Swaps in a nanobody designed against a PilZ domain-containing protein

Target, a PilZ domain-containing protein from Geobacteraceae: MHGKKRSDQRFTLLSKGRMDINGAHYNCLVDNISTIGALIEVTASEQKHISVGETGILNTVLLSPVKFLCKVVRINLNQVGLQFVGN

Starting nanobody, numbered sequentially: QVQLQESGGGLVQAGGSLRLSCAASGRTSSIIVTGWFRKAPGKEREFVAAILSIGGRTYYADSVKGRFAFSRDNAKNTVYLQMNSLKPEDTAVYYCVATGSDIVLIRNDGYYEYWGQGTQVTVSS

Co-folded model of the target and the binder:
């Protein structure tokens, strides 16, 4: 859980993203972004290369392209939970 | 360019089941989400269900959750909506929708760029 509930169902936002970990690039869909973290969807083949505790950069589009330094805190099937880390 | 073709609509008694299909053709690799919206006379179009192209996560309107099941056959570029325990309130034209946009409000029909022609589902009491 990334913390507080972000929104009700009417405002479920999906955006394209890319997770960069250790020089590898993973295409993803970002479907639950908040001020403290995000939930992303990855393919099964990509999920096998991602581990809890790794840090990386989430690249996505909100109003404009944005980057988030983040830590992988949870993996469940094709869903990867990200915690945004401080500066 | 993407084309969507629905099938499987029809007349069914309350409590019955139908399975809708939506076959996609064209540049389907650009699609990030496929879904269904429905339009009943005198009501606004409403979200029914969606499925992501990556990971296959599904989303449902509260009114259909537990009764409808969305699935995808990637080899055939086809998605299916299994509709069980149908109620008269489910009577509507059902539209298959899809988009490849960078950002989508999944439950908002204004974010879907590709629309099928619609298939009628009528549930009699």
């Amino acid at each position: 859980m990334h913390g507080k509930k972000r929104s009700d169902q009417r405002f479920t936002l999906l955006s394209k993203g890319r997770m960069d970990i250790n020089g590898a690039h993973y295409n993803c869909l970002v479907d639950n972004i908040s001020t403290i973290g995000a939930l992303i969807e990855v393919t099964a083949s990509e999920q096998k290369h991602i581990s809890v505790g790794e840090t990386g950069i989430l690249n996505t589009v909100l109003l404009s392209p944005v980057k988030f330094l983040c830590k992988v805190v949870r993996i469940n099937l094709n869903q990867v939970g990200l915690q945004f880390v401080g500066n | 360019q993407v084309q969507l073709q629905e099938s499987g609509g029809g007349l069914v008694q309350a409590g019955g089941s139908l399975r809708l299909s939506c076959a996609a053709s064209g540049r389907t690799s650009s699609i990030i989400v496929t879904g269904w919206f429905r339009k009943a006379p005198g009501k606004e179009r409403e979200f029914v269900a969606a499925i992501l192209s990556i990971g296959g996560r599904t989303y449902y309107a509260d009114s259909v959750k537990g009764r409808f099941a969305f699935s995808r056959d990637n080899a055939k570029n086809t998605v299916y909506l299994q509709m069980n325990s149908l109620k008269p309130e489910d009577t509507a034209v059902y539209y298959c929708v899809a988009t490849g946009s960078d950002i989508v409000l999944i439950r908002n029909d204004g974010y879907y760029e590709y629309w099928g022609q619609g298939t009628q589902v009528t549930v009699s009491s």

All structures and outcomes here, whether gains, losses or ties, were computed rather than measured.

Trial 1. I31V+R57G+Y111W was predicted to be neutral, so the starting design remained the parent sequence. In CDR2, R57 had formed a salt bridge with target D31 and rested against target E41, which glycine only grazed. Binder positions 31 (CDR1) and 111 (CDR3) had no lasting contact before or after. Binder V104 picked up packing against target L14, so either the salt bridge was dispensable here or other changes offset its loss.

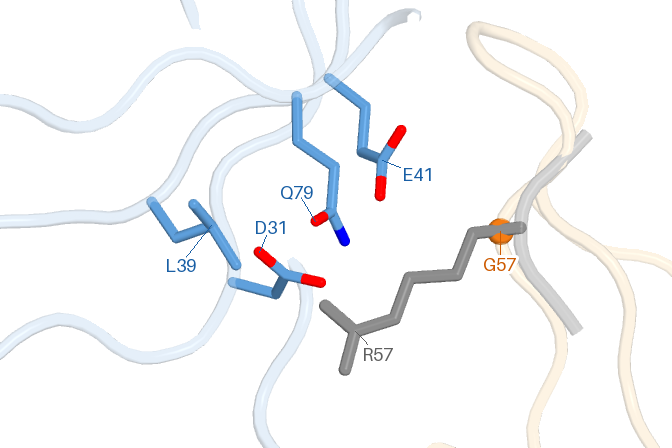
R57G near target D31, L39, E41 and Q79, with the old side chain in gray, the new one in orange and target residues in blue. These views use one predicted model apiece and draw its polar contacts as dashes; the description keeps to bonds found in a majority of the models.

Trial 2. L52I+G55W+S101I+I103T ranked far worse and was dropped. The variant could not be placed reliably on the target. In the parent sequence, L52 (CDR2) lay against target L14, L29 and E41, and I103 (CDR3) against target L13, V61 and L62. Binder G55 and S101 only skimmed the surface. Tryptophan may have been too large for position 55, but no swap could be singled out.

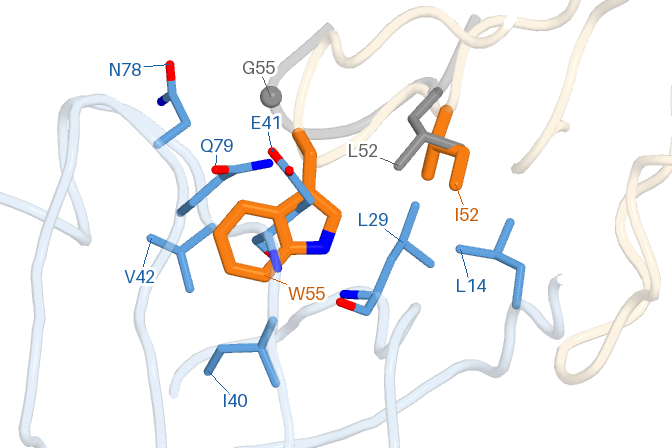
G55W and L52I, laid onto the earlier design's pose, near target L14, L29, E41, V42 and N78.

Trial 3. I103N outperformed the parent sequence in silico and was carried forward. The CDR3 isoleucine had made nonpolar contacts with target L13, V61 and L62, whereas asparagine hydrogen-bonded to target S15 and the backbone of V61. This hydrophobic-looking patch therefore also offered polar partners, and a short amide that could satisfy them apparently suited it better.

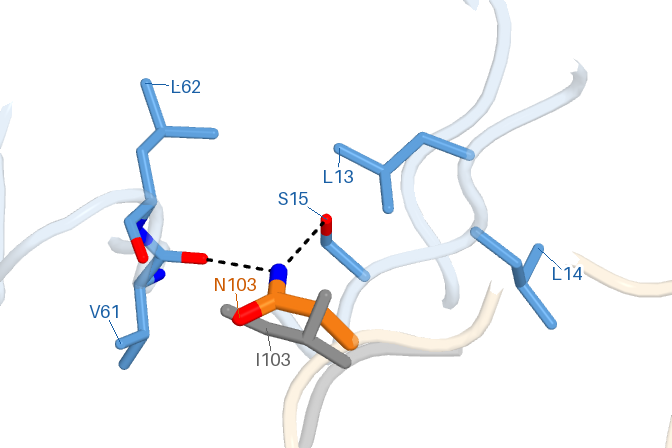
I103N among target L13, L14, S15, V61 and L62.

Trial 4. V33F+N103T+I106V+R107K was predicted to be strongly deleterious and was not kept. No dependable pose emerged. In CDR3, the shorter threonine may not have reached N103's partners, while the other swaps altered I106's contact with target L14 and R107's with target R10. Phenylalanine also added bulk in CDR1, where V33 had just brushed target L14.

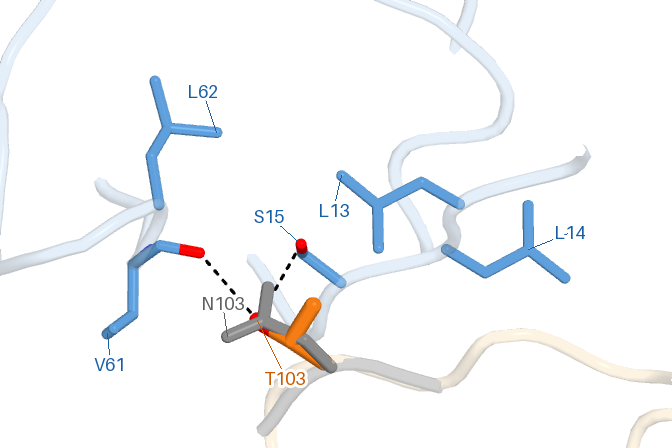
N103T with target L13, L14, S15, V61 and L62.

Trial 5. L52P ranked level with the parent sequence, which stayed in place. Proline in CDR2 still met target L14 but gave up leucine's contacts with L29 and E41. Nearby, the backbone of binder G56 gained a hydrogen bond to target E41, while binder Y59 lost its bond to target D31. These changes may have balanced out, and leucine's full reach did not appear essential.

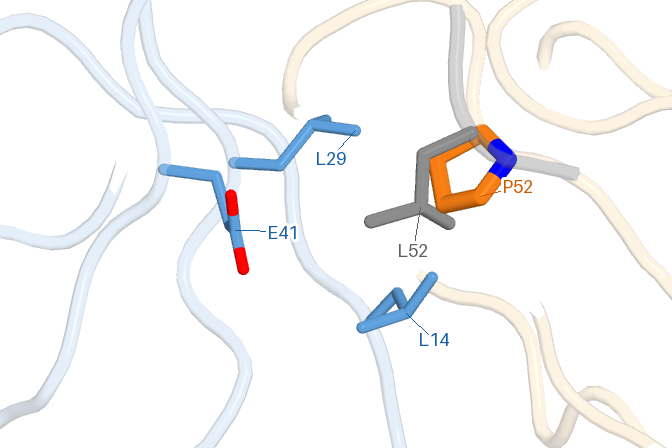
L52P beside target L14, L29 and E41.

Trial 6. G55M+Y59R+V104G+L105D underperformed badly in silico and was discarded. Its position on the target was uncertain. In CDR3, V104 had paired backbone to backbone with target L14, and L105 had leaned on target L13. Glycine could have loosened that pairing, and aspartate put a charge in place of a nonpolar contact. The CDR2 swaps also enlarged position 55 and replaced Y59, the partner of target D31, leaving the cause unresolved.

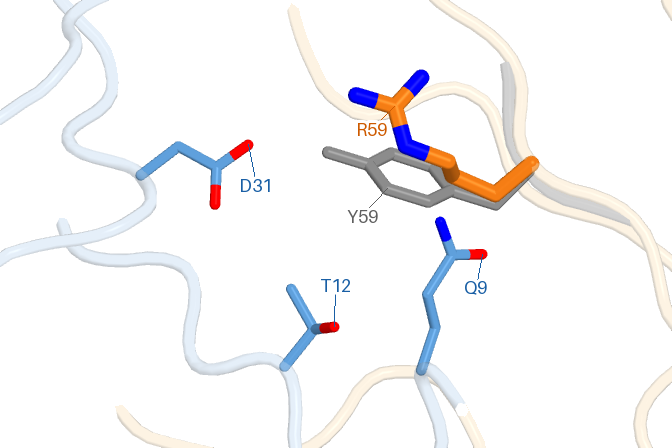
Y59R, laid onto the earlier design's pose, near target Q9, T12 and D31.

Trial 7. I32V+Y59K+S101W+D102Q ranked much worse, and the parent sequence was retained. There was no trustworthy complex to inspect. D102 (CDR3) had held target K16 through both backbone hydrogen bonding and a salt bridge, and uncharged glutamine could not supply the latter. I32 (CDR1), which lay against target K16 and L29, was shortened too. Losing Y59's hydroxyl or adding bulk at binder position 101 may also have contributed.

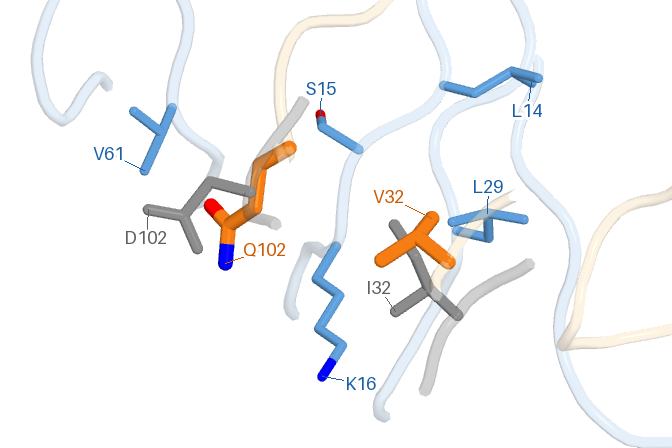
D102Q and I32V with target L14, S15, K16, L29 and V61.

Trial 8. I31T+R57G+N103I+N108D was predicted to be deleterious and was set aside. Restoring isoleucine at binder position 103 traded the hydrogen bonds to target S15 and V61 for the old nonpolar contacts. Glycine at 57 again removed the salt bridge to target D31, while binder positions 31 and 108 stayed off the interface. Given trials 1 and 3, the reversal at 103 was the likeliest cause.

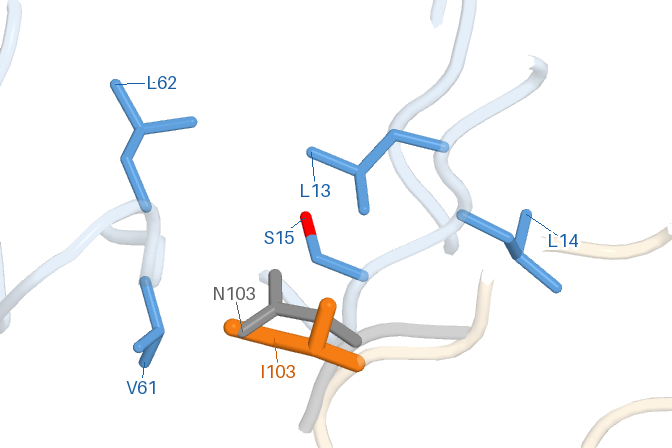
N103I among target L13, L14, S15, V61 and L62.

Trial 9. L52F+Y59D+G100E+N103I ranked far below the parent sequence and went no further. The modelling did not settle on a pose. Besides losing N103's amide, the variant put an acid at CDR2 position 59, where it could have repelled target D31. It also enlarged L52 and added a charge at G100, whose backbone had hydrogen-bonded to target K16. Their separate effects were unknown.

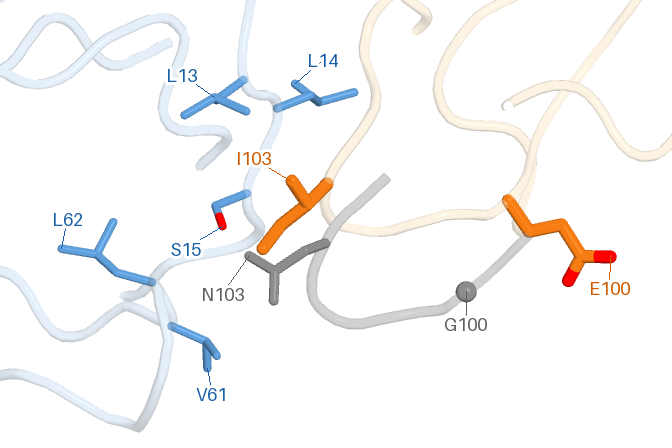
N103I and G100E, shown with target L13, L14, S15, V61 and L62.

Trial 10. S101A+L105R+D109E+Y111W was predicted to be beneficial and became the parent sequence. All four swaps were in CDR3. Position 105 moved from target L13 to F11, whose ring can accommodate arginine's long side chain, and W111 now rested on target L13, which tyrosine had not. A101 still only skimmed target K16, and position 109 remained out of contact. W111 had made no such contact in trial 1, so the swaps at 105 and 111 may have worked together, although neither was tested alone.

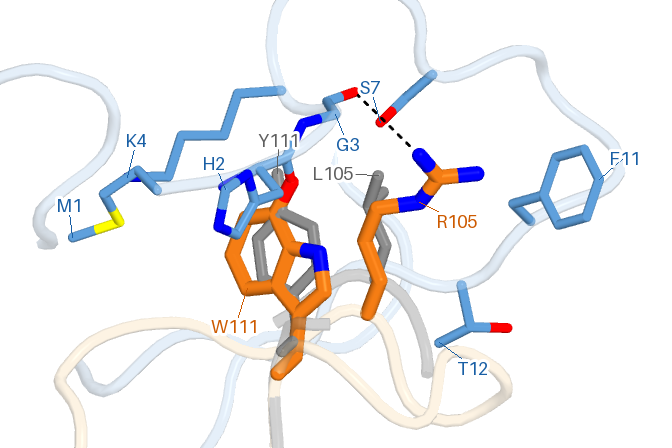
L105R and Y111W with target F11, T12 and N-terminal residues including H2, K4 and S7.

Trial 11. V33A+L52V+I54R+D102E underperformed by a wide margin in silico and was not adopted. In CDR2, R54 kept isoleucine's contacts with target N27, C28, L29 and V42, extended to E41 and T43, and formed a salt bridge with E46. However, binder V52 reached only target L14, and A33 lost its faint contact. E102 retained the backbone pairing with target K16 but lost the salt bridge and the contact with V61. Since proline had tolerated similar losses at 52, the longer acid at 102 was a plausible suspect, though not an isolated one.

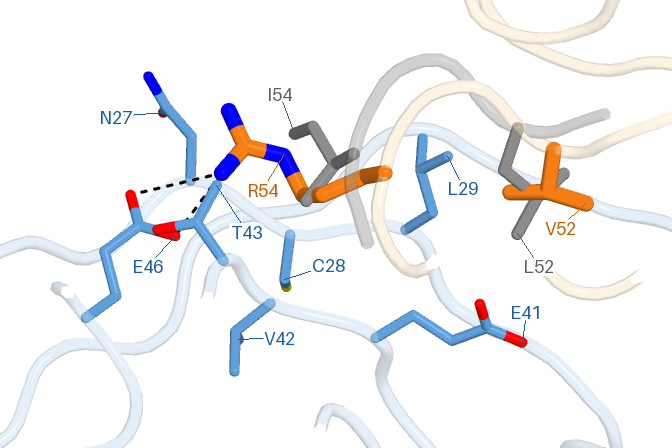
I54R and L52V with target N27, C28, L29, E41, V42, T43 and E46.

Trial 12. R57F alone ranked far worse and was rejected. No reliable pose was found. The CDR2 arginine had sat by target D31 and E41, acids that suit a flexible cation. Because glycine had been tolerated in trial 1, the lost salt bridge was probably not the whole explanation. A rigid, nonpolar ring among those acids seemed more disruptive than having no side chain.

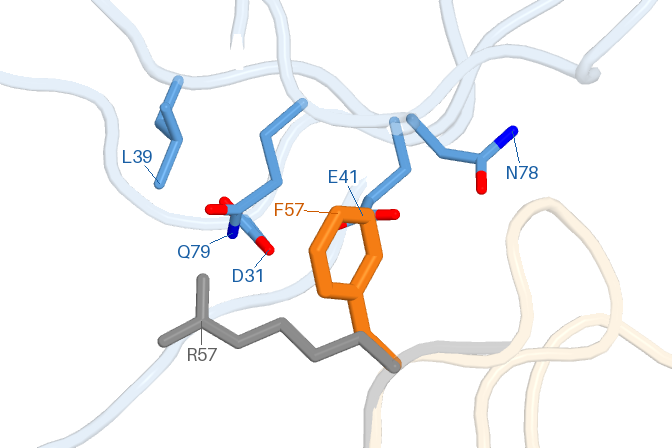
R57F, laid onto the earlier design's pose, near target D31, L39, E41, N78 and Q79.

Trial 13. G100L+A101V+R105K was predicted to be highly deleterious, leaving the parent sequence unchanged. The variant's placement was unreliable. Two larger hydrophobic residues entered the CDR3 stretch beside target K16, and lysine lacked the flat guanidinium group that may have suited target F11. The earlier contacts did not reveal which mattered.

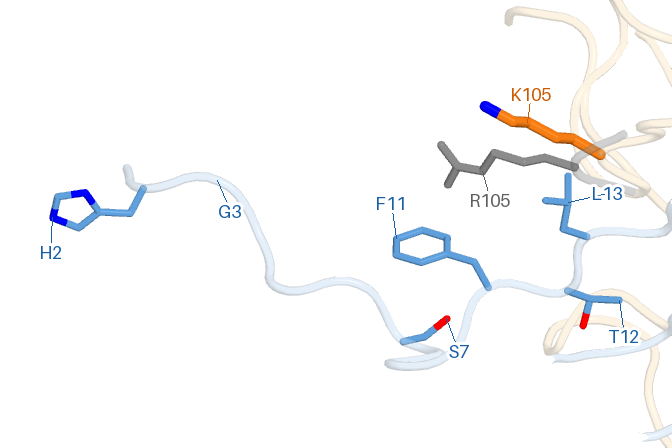
R105K near target H2, S7, F11, T12 and L13.

Trial 14. Y59H+G100Q+N108D ranked better and took over as the parent sequence. H59 (CDR2) gave up tyrosine's hydrogen bond to target D31, Q100 (CDR3) kept the backbone bond to target K16, and position 108 stayed clear of the target. The main change involved the unswapped binder R57, which left target D31 for a salt bridge with E41 and a hydrogen bond to Q79. That rearrangement may account for the gain, but no individual swap could be credited.

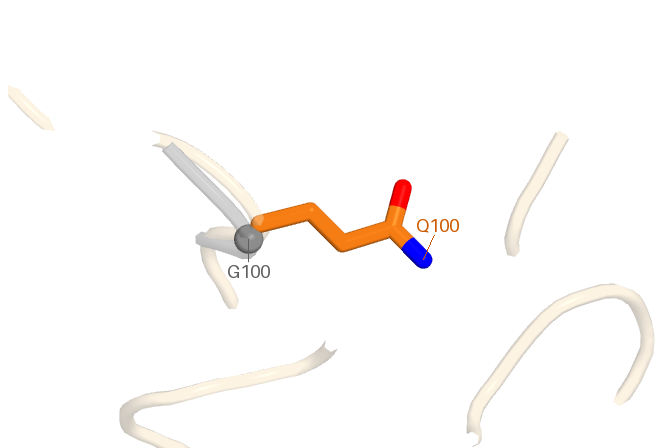
G100Q, with no target residue close enough to be drawn.

Trial 15. I32T+Q100G+N103H+R107Y ranked considerably worse and was abandoned. Much of the interface survived: T32 (CDR1) still met target K16 and L29, G100 kept its backbone bond, and H103 made asparagine's hydrogen bonds. Binder position 107 shifted from target R10 to Q9. The unswapped D102, however, lost its salt bridge to target K16 and its contact with V61. As in trial 11, losing that ion pair accompanied a large drop, which suggested that it mattered.

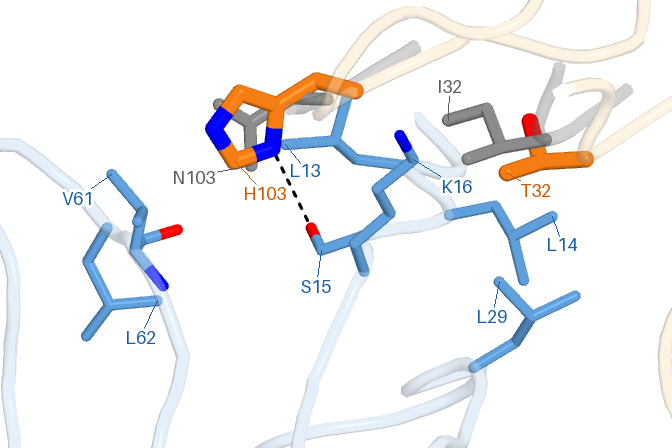
N103H and I32T with target L13, S15, K16, L29, V61 and L62.

Trial 16. R57G+A101S+N103I+R105L underperformed heavily in silico and was not carried forward. Glycine lost the bonds to target E41 and Q79, and I103 lost those to S15 and V61. Binder L105 settled against target F11 and L13 while W111 left L13, and Q100's backbone bond disappeared. Position 101 remained marginal. New contacts from binder I32 and V33 to target L14, and from H59 to target D31, apparently could not make up the difference.

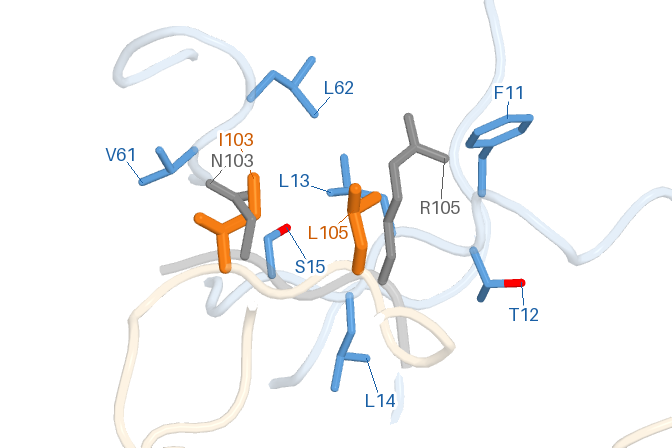
N103I and R105L with target F11, L13, S15, V61 and L62.

Trial 17. D102T+N103E+V104A+R107Y was predicted to be very deleterious and was dropped. No credible pose resulted from these CDR3 swaps. Threonine removed the charge facing target K16, glutamate lacked asparagine's side-chain hydrogen-bond donor, and alanine offered less surface to target L14. Tyrosine also replaced the arginine beside target R10. Any of these could have contributed.

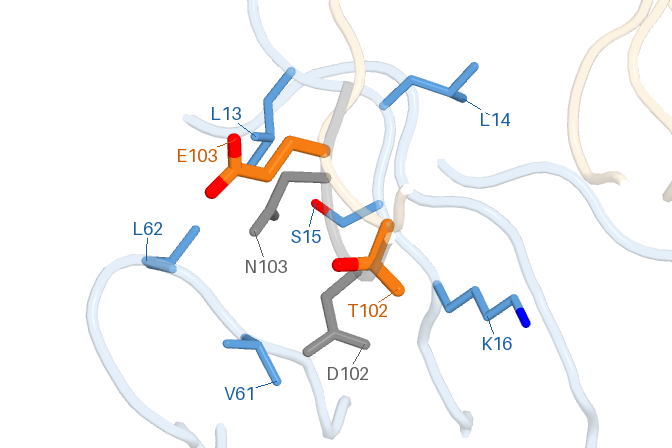
N103E and D102T with target L13, L14, S15, K16, V61 and L62.

Trial 18. I32Y+L52I+R105N ranked far worse, so the parent sequence stood. This variant also lacked a convincing pose. Tyrosine may have crowded the CDR1 site against target K16 and L29, and isoleucine's branching may have fitted poorly by target L14, L29 and E41. Binder R105 had been only lightly in contact by this stage. The contacts did not identify a cause.

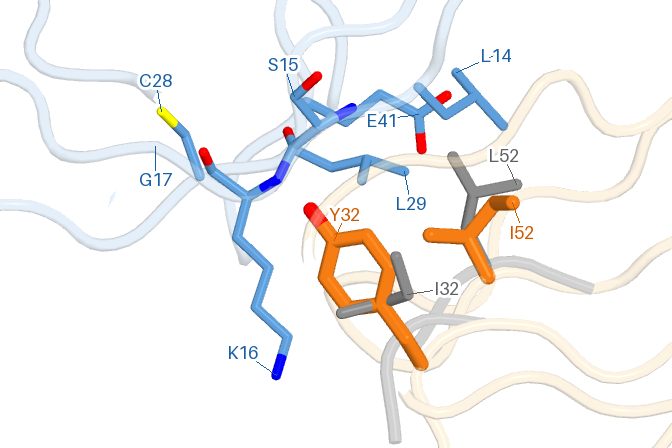
I32Y and L52I with target L14, K16, C28, L29 and E41.

The best design overall came from trial 14 and carried Y59H+G100Q+S101A+I103N+L105R+N108D+D109E+Y111W. It ranked far better than the start, with moderate confidence in its predicted interface.

Final sequence: QVQLQESGGGLVQAGGSLRLSCAASGRTSSIIVTGWFRKAPGKEREFVAAILSIGGRTHYADSVKGRFAFSRDNAKNTVYLQMNSLKPEDTAVYYCVATQADNVRIRDEGWYEYWGQGTQVTVSS

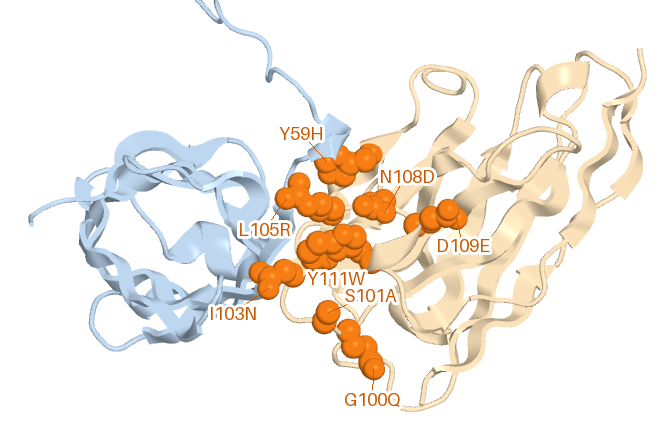
The final complex, with the target in pale blue, the binder in pale orange and side chains that differ from the start as orange spheres.

The predictions favor a binder whose CDR3 runs along the target strand from L13 to K16, anchored by backbone hydrogen bonds from binder positions 100, 102 and 104. The best-supported side-chain preference is asparagine over isoleucine at 103, where it bonds to target S15 and the V61 backbone. Aspartate at 102 appears to provide the right charge and length for target K16, though it was never swapped alone.

Around that anchor, the models favor nonpolar cover: binder V104 and I106 on target L14, W111 on L13, and I32, L52 and I54 around L29, with proline also tolerated at 52. Binder R107 rests against target R10, and R57 suits the polar patch at target E41 and Q79.

The clearest thing to avoid is phenylalanine at binder position 57. On weaker evidence from combined swaps, the predictions also disfavor changes that break the D102 salt bridge, shrink V104, or add bulky hydrophobic residues at binder positions 55 and 101.